# Designing a minibinder for a STAS domain protein

The target is a STAS domain-containing protein from Betaproteobacteria.

Target sequence: MTDTVAEITKIDGKWLVSGSLLIGDVESLLAQRIMVNGSPSLEVDMSGVTEVDSIAISLLFEWLREAGMNQTRLVYSNLPASLTSLASLYGVLDFIPQAAGHAAAH

Starting binder sequence: ESYIEKFEKRFSKIKGKNFNEDDRKTLMSIYWLYKSVFYFLFDELKKKLEGEEDEEIDEKVEKKLEKFLKKLLKDLDELEEKIEEREEQQ

The predicted pose of the binder on its target:
Amino acid sequence: MTDTVAEITKIDGKWLVSGSLLIGDVESLLAQRIMVNGSPSLEVDMSGVTEVDSIAISLLFEWLREAGMNQTRLVYSNLPASLTSLASLYGVLDFIPQAAGHAAAH
Amino acid sequence: ESYIEKFEKRFSKIKGKNFNEDDRKTLMSIYWLYKSVFYFLFDELKKKLEGEEDEEIDEKVEKKLEKFLKKLLKDLDELEEKIEEREEQQ
């Protein structure tokens, strides 16, 4: 009962992601196959994410690939500091598009 | 031998070992991360070859792919060391 369930809440042009993103959570979210048809853009807000490990990077890139296949411009917002640190450690942070107004593009 | 070939050989070697549940989760996380990032970058390179992107972008992607694969190989090395230490204790 105290486990945080990984969830996606869809609001017009925006997904709110909450919960933990550990290996079981990532498997569950990817199995849901979320379609972005008819939307030219999508913002994925990560502000509700409470816990991550390196598998969360896999989730980010799988959704980027799916958005690209559907010709949807996907950006992430409010990435947890732990996730940006992991992405930097793996050398892939620069490939993760973040919402306009983030100054850390260096 | 490419870094991709190095990764796949190392992954296969470790996959054949006896390991506990935590080792299995670690190995699977490494593999999923490899798959997701590699295919994303491969798709990006494919678009750039068709889309006429400049040379600087290609060089940046190649350097990032190399750093990524080196980190994964290091993760596999660390996992293998952990498994070998466990086997020596038996």
């Amino acid at each position: 009962m105290t486990d945080t369930v990984a969830e996606i809440t869809k609001i017009d042009g925006k997904w709110l992601v909450s919960g933990s993103l550990l290996i079981g959570d990532v498997e569950s979210l990817l199995a849901q196959r979320i379609m972005v048809n008819g939307s030219p853009s999508l913002e994925v807000d990560m502000s509700g994410v409470t816990e991550v490990d390196s598998i969360a990077i896999s989730l980010l890139f799988e959704w980027l690939r799916e958005a690209g296949m559907n010709q949807t411009r996907l950006v992430y917002s409010n990435l947890p500091a732990s996730l940006t640190s992991l992405a930097s450690l793996y050398g892939v942070l620069d490939f993760i598009p973040q919402a306009a107004g983030h100054a850390a593009a260096h | 031998e490419s870094y991709i070939e190095k990764f796949e050989k190392r992954f296969s070697k470790i996959k054949g070992k006896n390991f506990n549940e935590d080792d299995r989760k670690t190995l699977m996380s490494i593999y999923w991360l490899y798959k997701s990032v590699f295919y994303f970058l491969f798709d990006e390179l494919k678009k750039k070859l068709e889309g006429e992107e400049d040379e600087e972008i290609d060089e940046k992607v190649e350097k990032k792919l190399e750093k990524f694969l080196k980190k994964l190989l290091k993760d596999l090395d660390e996992l293998e060391e952990k498994i070998e230490e466990r086997e020596e204790q038996q």

All structures and binding effects here are computer predictions, not measurements.

## Along the binder's second helix

Q: Round 1. How would binding to the target shift if the binder took on W32L and D43E?

A: It would probably strengthen. The binder's W32 rests against target L30 and I55, while the smaller leucine keeps only I55. E43 preserves the salt bridge to target R65, perhaps more comfortably with its longer reach. Elsewhere, binder L65 takes over from F40 against target F95, and binder K67 gains a hydrogen bond to the backbone of target S88. Either change could be responsible, and both enter the baseline, the best design so far.

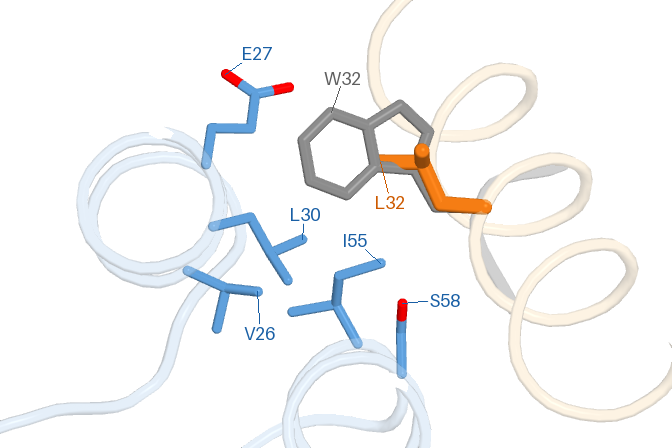
W32L near target L30, I55 and S58, with the old side chain gray, the new one orange and target residues blue. Throughout, dashed lines are the polar contacts of just the one model drawn; a bond that most other predictions lack is treated as absent in the text.

Q: Round 2. Is binding preserved in the L33V, L41Y, E43Q variant?

A: No, it is predicted to fall sharply. Binder L33 reaches target I57, S58 and Y90, whereas the shorter valine meets only I55. Neutral Q43 touches target R65 without a salt bridge, and Y41 keeps the contact with target F95. Lost packing and lost charge pairing may both contribute. As after any round without a predicted gain, the baseline stays.

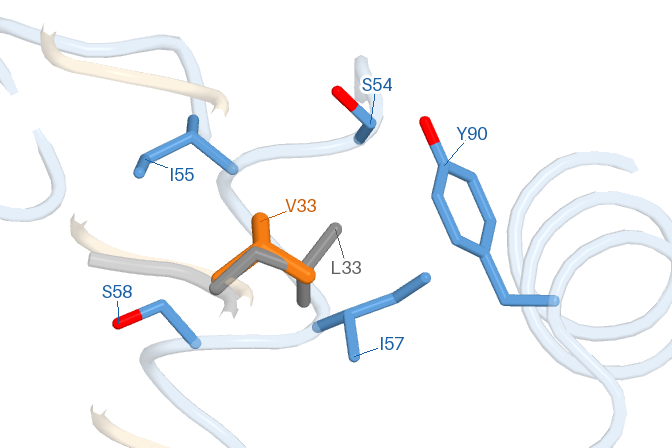
L33V beside target I55, I57, S58 and Y90.

Q: Round 3. Claim: the S29V, K47N, F68I variant and the baseline bind about equally. True or false?

A: False; the variant is predicted to bind far worse. It has no reliable placement on the target, so only the old contacts offer clues. Binder S29 and K47 merely graze the surface, but F68 lies against target Y90 and V92. Losing that ring could matter, as could enlarging S29.

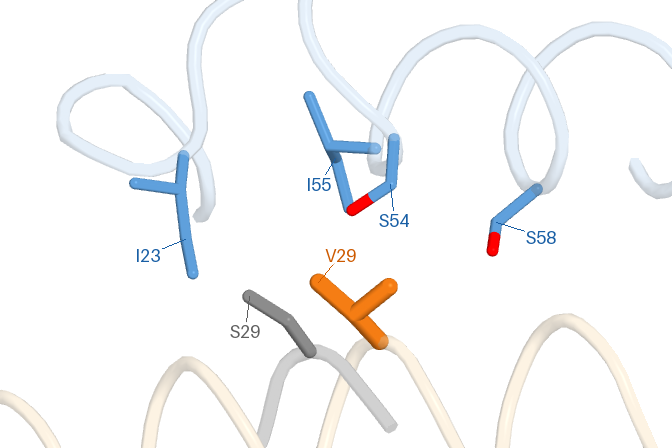
S29V near target I23, S54, I55 and S58.

Q: Round 4. How would binding shift with L33Y, K67Q and L72A?

A: It would likely weaken greatly, and no dependable bound structure emerges. In the baseline, binder L33 and L72 both touch target Y90. Tyrosine may crowd that patch while alanine leaves a gap, and glutamine may not reproduce the lysine's bond to target S88.

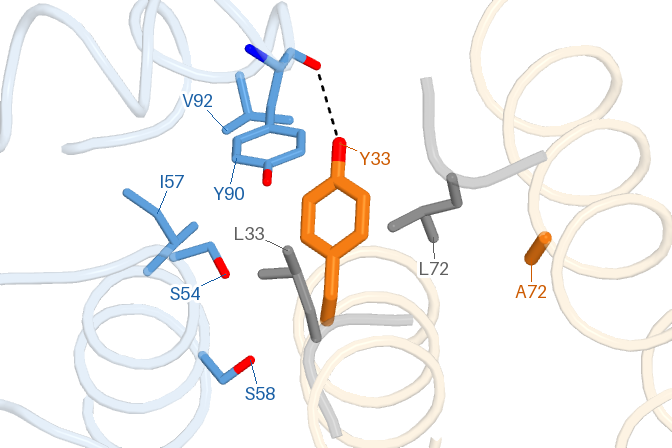
L33Y and L72A around target I57, Y90 and V92.

Q: Round 5. Does binding hold up in the L32F, K35Y, E43Q variant?

A: No, predicted binding is much reduced. Binder F32 still meets target I55, and Y35 only brushes target E62. The clearer loss is at target R65, which gives up both its salt bridge and its packing with binder F40. The added rings apparently offer little in return.

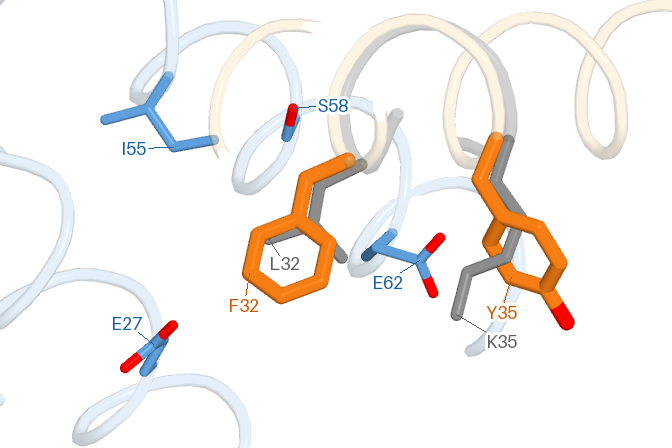
L32F and K35Y near target I55, S58 and E62.

## Around target F61 and Y90

Q: Round 6. True or false: the L32T, V37W, K67Y variant binds about as well as the baseline?

A: False; it is expected to bind far worse, and its position on the target is uncertain. Binder V37 sits against target F61, where tryptophan may be too bulky. Threonine also offers target I55 less nonpolar surface, and tyrosine removes the amine that bonds to target S88.

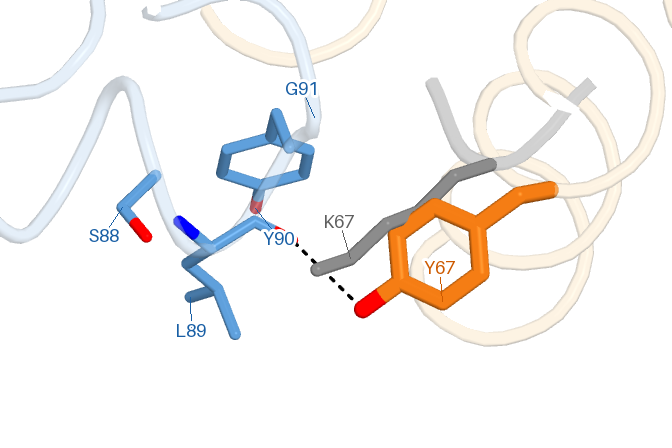
K67Y beside target S88, L89, Y90 and G91.

Q: Round 7. What would happen to binding if the binder took on F40M, K64Y and K67L?

A: It would probably weaken a great deal. Binder F40 spans target F61, L64 and R65, but the narrower methionine retains only F61. L67 has no side-chain donor for the backbone of target S88. Y64 gains a hydrogen bond to target D94 and packs against target F95, seemingly too little to compensate.

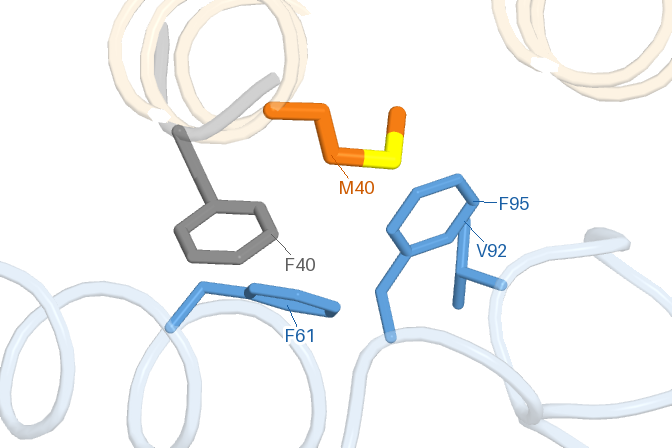
F40M near target F61, V92 and F95, with the old binder overlaid on the new pose.

Q: Round 8. Is binding preserved with V37E, Y39F and K67L?

A: No, a large loss is predicted, with no trustworthy complex to inspect. Glutamate at 37 would put a charge against the nonpolar ring of target F61, a likely penalty, and the amine of binder K67 is again removed. Y39F deletes just a hydroxyl from a ring lying along target R65, though its own effect is unknown.

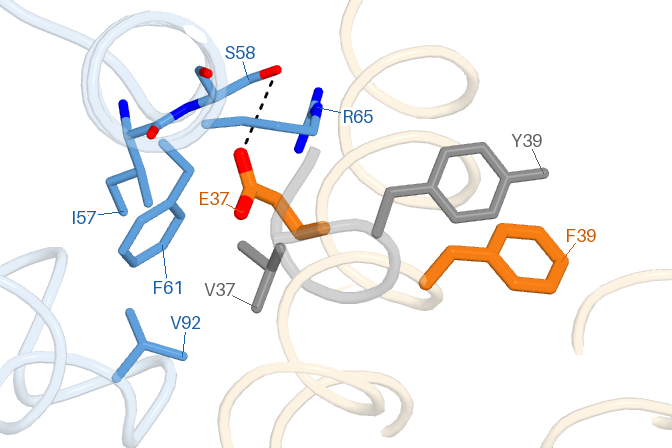
V37E and Y39F near target F61, R65 and V92.

Q: Round 9. Claim: the L33F, L65Y, K67R variant matches the baseline in binding. True or false?

A: False; its computed binding is far worse. Binder F33 still reaches target I57 and Y90, but Y65 loses target F95, and R67 loses target S88 and G91. Keeping a positive charge at 67 is apparently not enough to hold those contacts in this combination.

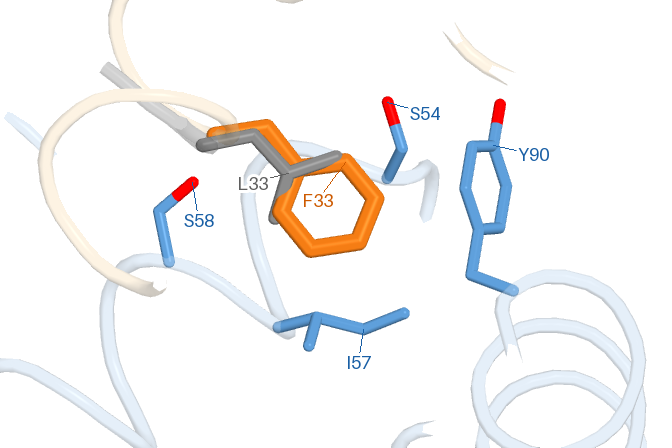
L33F among target S54, I57, S58 and Y90.

Q: Round 10. How would binding respond to L32D, L33Q and E43M?

A: It would likely drop steeply, and the binder finds no convincing placement. Two leucines that cover target I55, I57 and Y90 become polar residues, which are costly to bury. Methionine also cannot pair with the charge of target R65. Any of these could contribute.

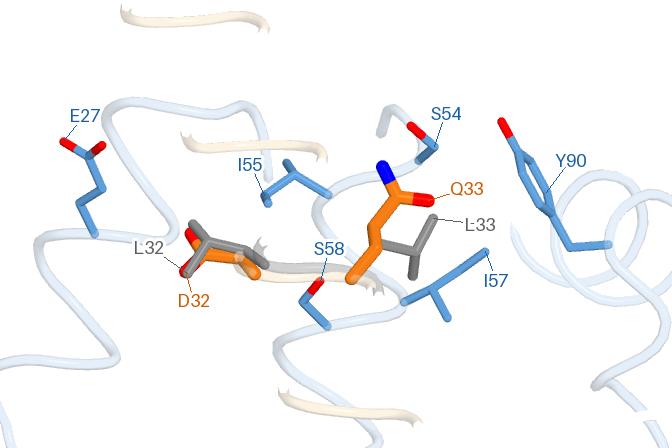
L33Q and L32D near target I55, I57, S58 and Y90.

Q: Round 11. Is binding preserved in the M28G, F40Y, L41I variant?

A: Preserved and improved, according to the prediction. Binder Y40 keeps an aromatic ring against target F61, L64 and R65, and I41 keeps a nonpolar contact with target F95. G28 gives up the methionine's contact with target I23, while binder L32 gains one with target S58. These small differences do not clearly explain the gain. All three changes join the baseline.

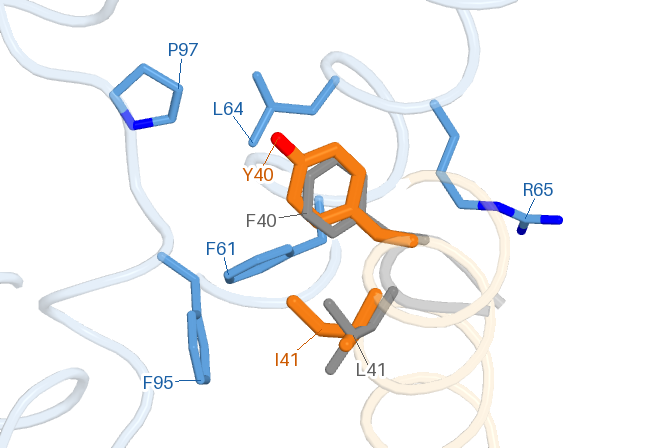
F40Y and L41I beside target F61, L64, R65 and F95.

## Polar contacts and the rim

Q: Round 12. True or false: the S29T, Y39H, D75A variant and the updated baseline bind about equally?

A: False; the variant is predicted to bind much worse, with no well-defined arrangement on the target. Alanine cannot make the hydrogen bond from binder D75 to target Y90. Threonine adds a branch close to target I23 and I55, and histidine offers target R65 a smaller ring. Their effects cannot be separated.

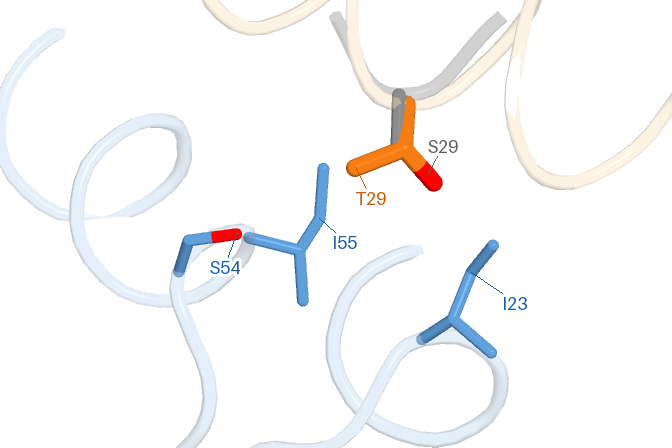
S29T near target I23, S54 and I55.

Q: Round 13. How would binding shift if the binder took on L32E, S36R and F68M?

A: It would probably weaken severely. Binder R36 forms a salt bridge with target E62 but also approaches the like charge of target R65. The binder shifts, and its Y39 and E43 both let go of that arginine. E32 leaves the interface, and M68 loses target V92. One new charge pair seems a poor trade for these losses.

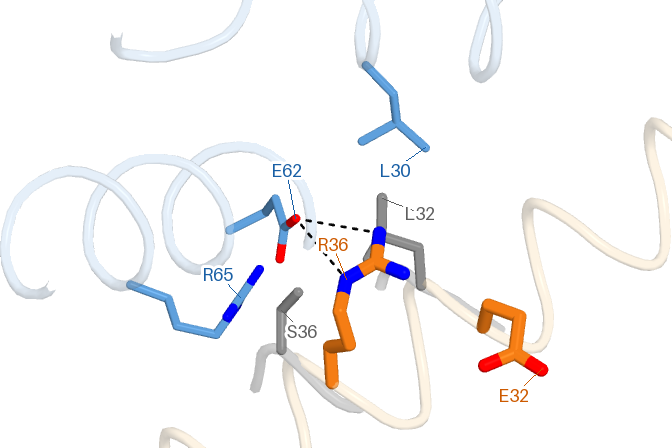
S36R and L32E near target L30, E62 and R65, with the old binder overlaid on the new pose.

Q: Round 14. Is binding retained with R10K and K71R?

A: Yes, predicted binding is essentially preserved. Binder position 10, in the first helix, makes no lasting contact with either side chain. R71, in the third, lies against target L89 and Y90 as lysine does, plausibly because both have long hydrocarbon stems. Neither change is carried forward.

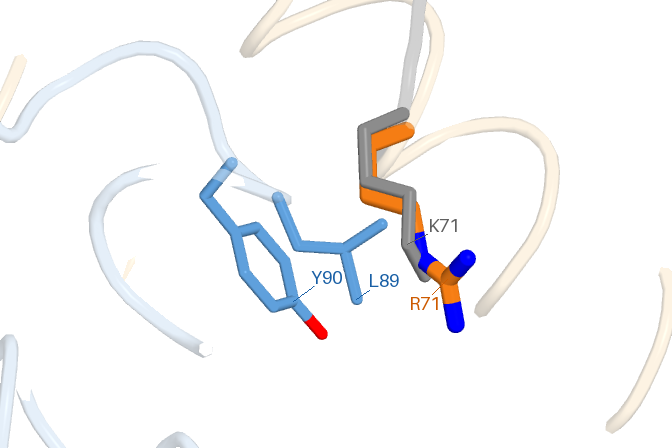
K71R beside target L89 and Y90.

Q: Round 15. Claim: the D22E, E88A variant and the baseline bind about equally. True or false?

A: True, the predictions are about equal. Binder positions 22 and 88 make no consistent contact with the target before or after, which probably explains the tolerance. The baseline is unchanged.

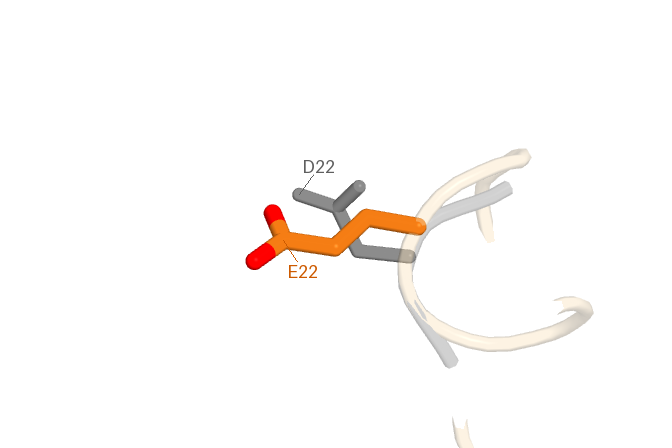
D22E, with no target residue close enough to draw.

Q: Round 16. What would S29A and E87L do to binding?

A: They would likely weaken it greatly. Binder A29 gains packing against target I23 and I55, yet the salt bridge to target R65 and hydrogen bonds to target S58 and S88 disappear. Since binder position 87 stays off the interface, S29A is the likelier cause, perhaps by subtly reseating the helix, although it is not tested alone.

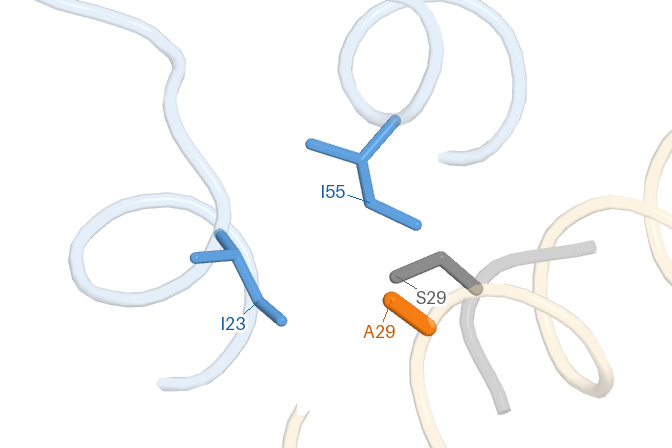
S29A beside target I23 and I55.

## The faces toward target R65 and L89

Q: Round 17. Is binding preserved in the Y39S, K48E, K71R variant?

A: Yes, it is expected to stay about the same. Binder S39 still touches target R65, suggesting that the ring at 39 is dispensable. R71 again meets target L89 and Y90, and position 48 remains out of steady contact. These changes are not kept.

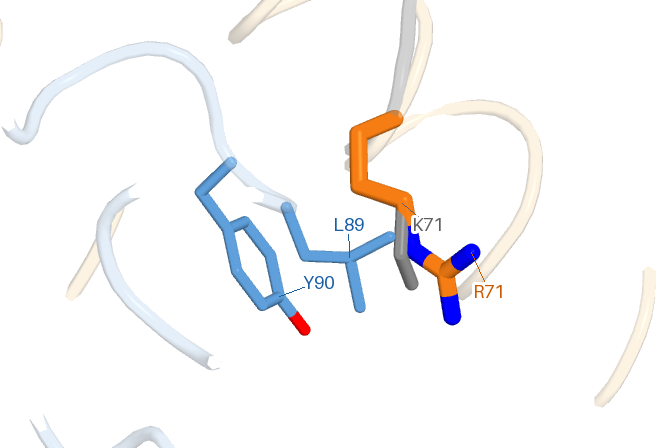
K71R next to target L89 and Y90.

Q: Round 18. True or false: the S36M, I41V, K71L variant binds about as well as the baseline?

A: False; modelled binding is far worse. Binder M36 still touches target S58 and E62 but lacks the hydroxyl that bonds to E62, and the salt bridge to target R65 also goes. V41 and L71 keep their packing partners, so the polar losses are the most visible explanation, though not a proven one.

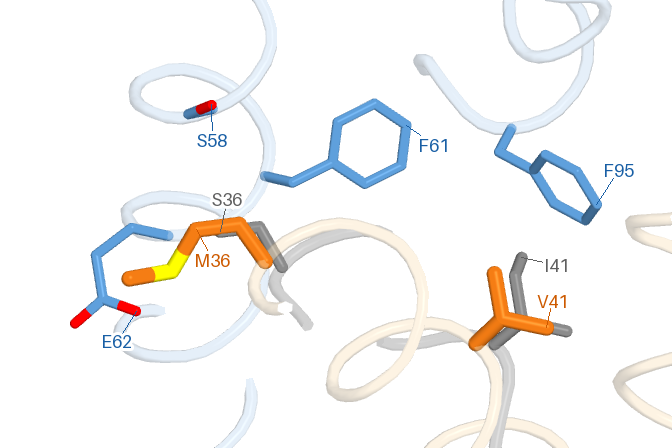
S36M and I41V near target S58, F61, E62 and F95.

Q: Round 19. How would binding shift with V37R, F68A and K71M?

A: It would probably fall sharply, and no credible bound structure results. Arginine brings bulk and charge to where binder V37 meets target F61 and V92. Alanine removes the ring covering target Y90 and V92, so both may disrupt one nonpolar patch. The part played by K71M is unclear.

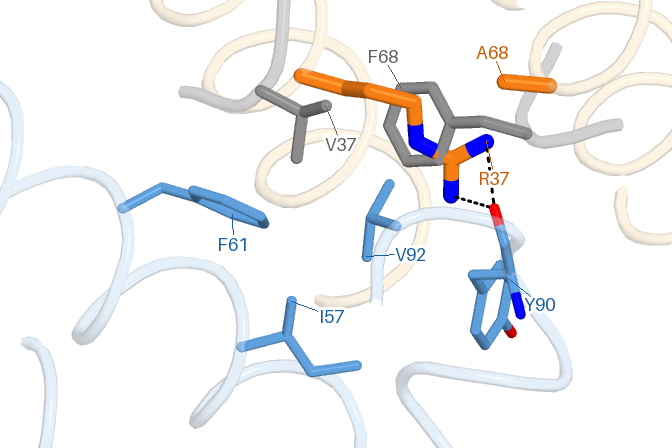
V37R and F68A among target I57, F61, Y90 and V92.

## What this target wants from a binder

The best design is the one from round 11, carrying M28G, W32L, F40Y, L41I and D43E. It is predicted to bind far better than the start.

Final binder sequence: ESYIEKFEKRFSKIKGKNFNEDDRKTLGSIYLLYKSVFYYIFEELKKKLEGEEDEEIDEKVEKKLEKFLKKLLKDLDELEEKIEEREEQQ

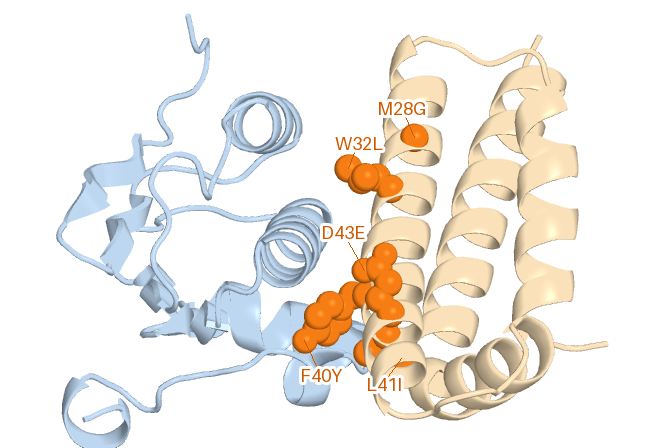
The final complex, with the target pale blue, the binder pale orange and side chains that differ from the start as orange spheres.

Because every round combines changes, preferences at single positions are inferences. On the binder's second helix, the predictions favor moderately sized nonpolar residues: L32 against target I55, L33 against target I57 and Y90, V37 against target F61 and V92, and I41 against target F95. They also favor an aromatic ring at 40, spanning target F61, L64 and R65. From the third helix, binder F68 and L72 cover target Y90, while binder L65 meets target F95.

Around this core, the favored polar partners are a small hydroxyl side chain at 36 for target E62, an acid at 43 for target R65, lysine at 67 for the backbone of target S88, and aspartate at 75 for target Y90. Binder position 39 appears to tolerate serine, and 71 arginine.

The predictions argue against placing charges at 32 or 37, resizing L33, removing the rings at 40 or 68, or neutralizing 43. They also favor keeping S29: despite its faint contacts, every variant that replaces it is expected to bind far worse.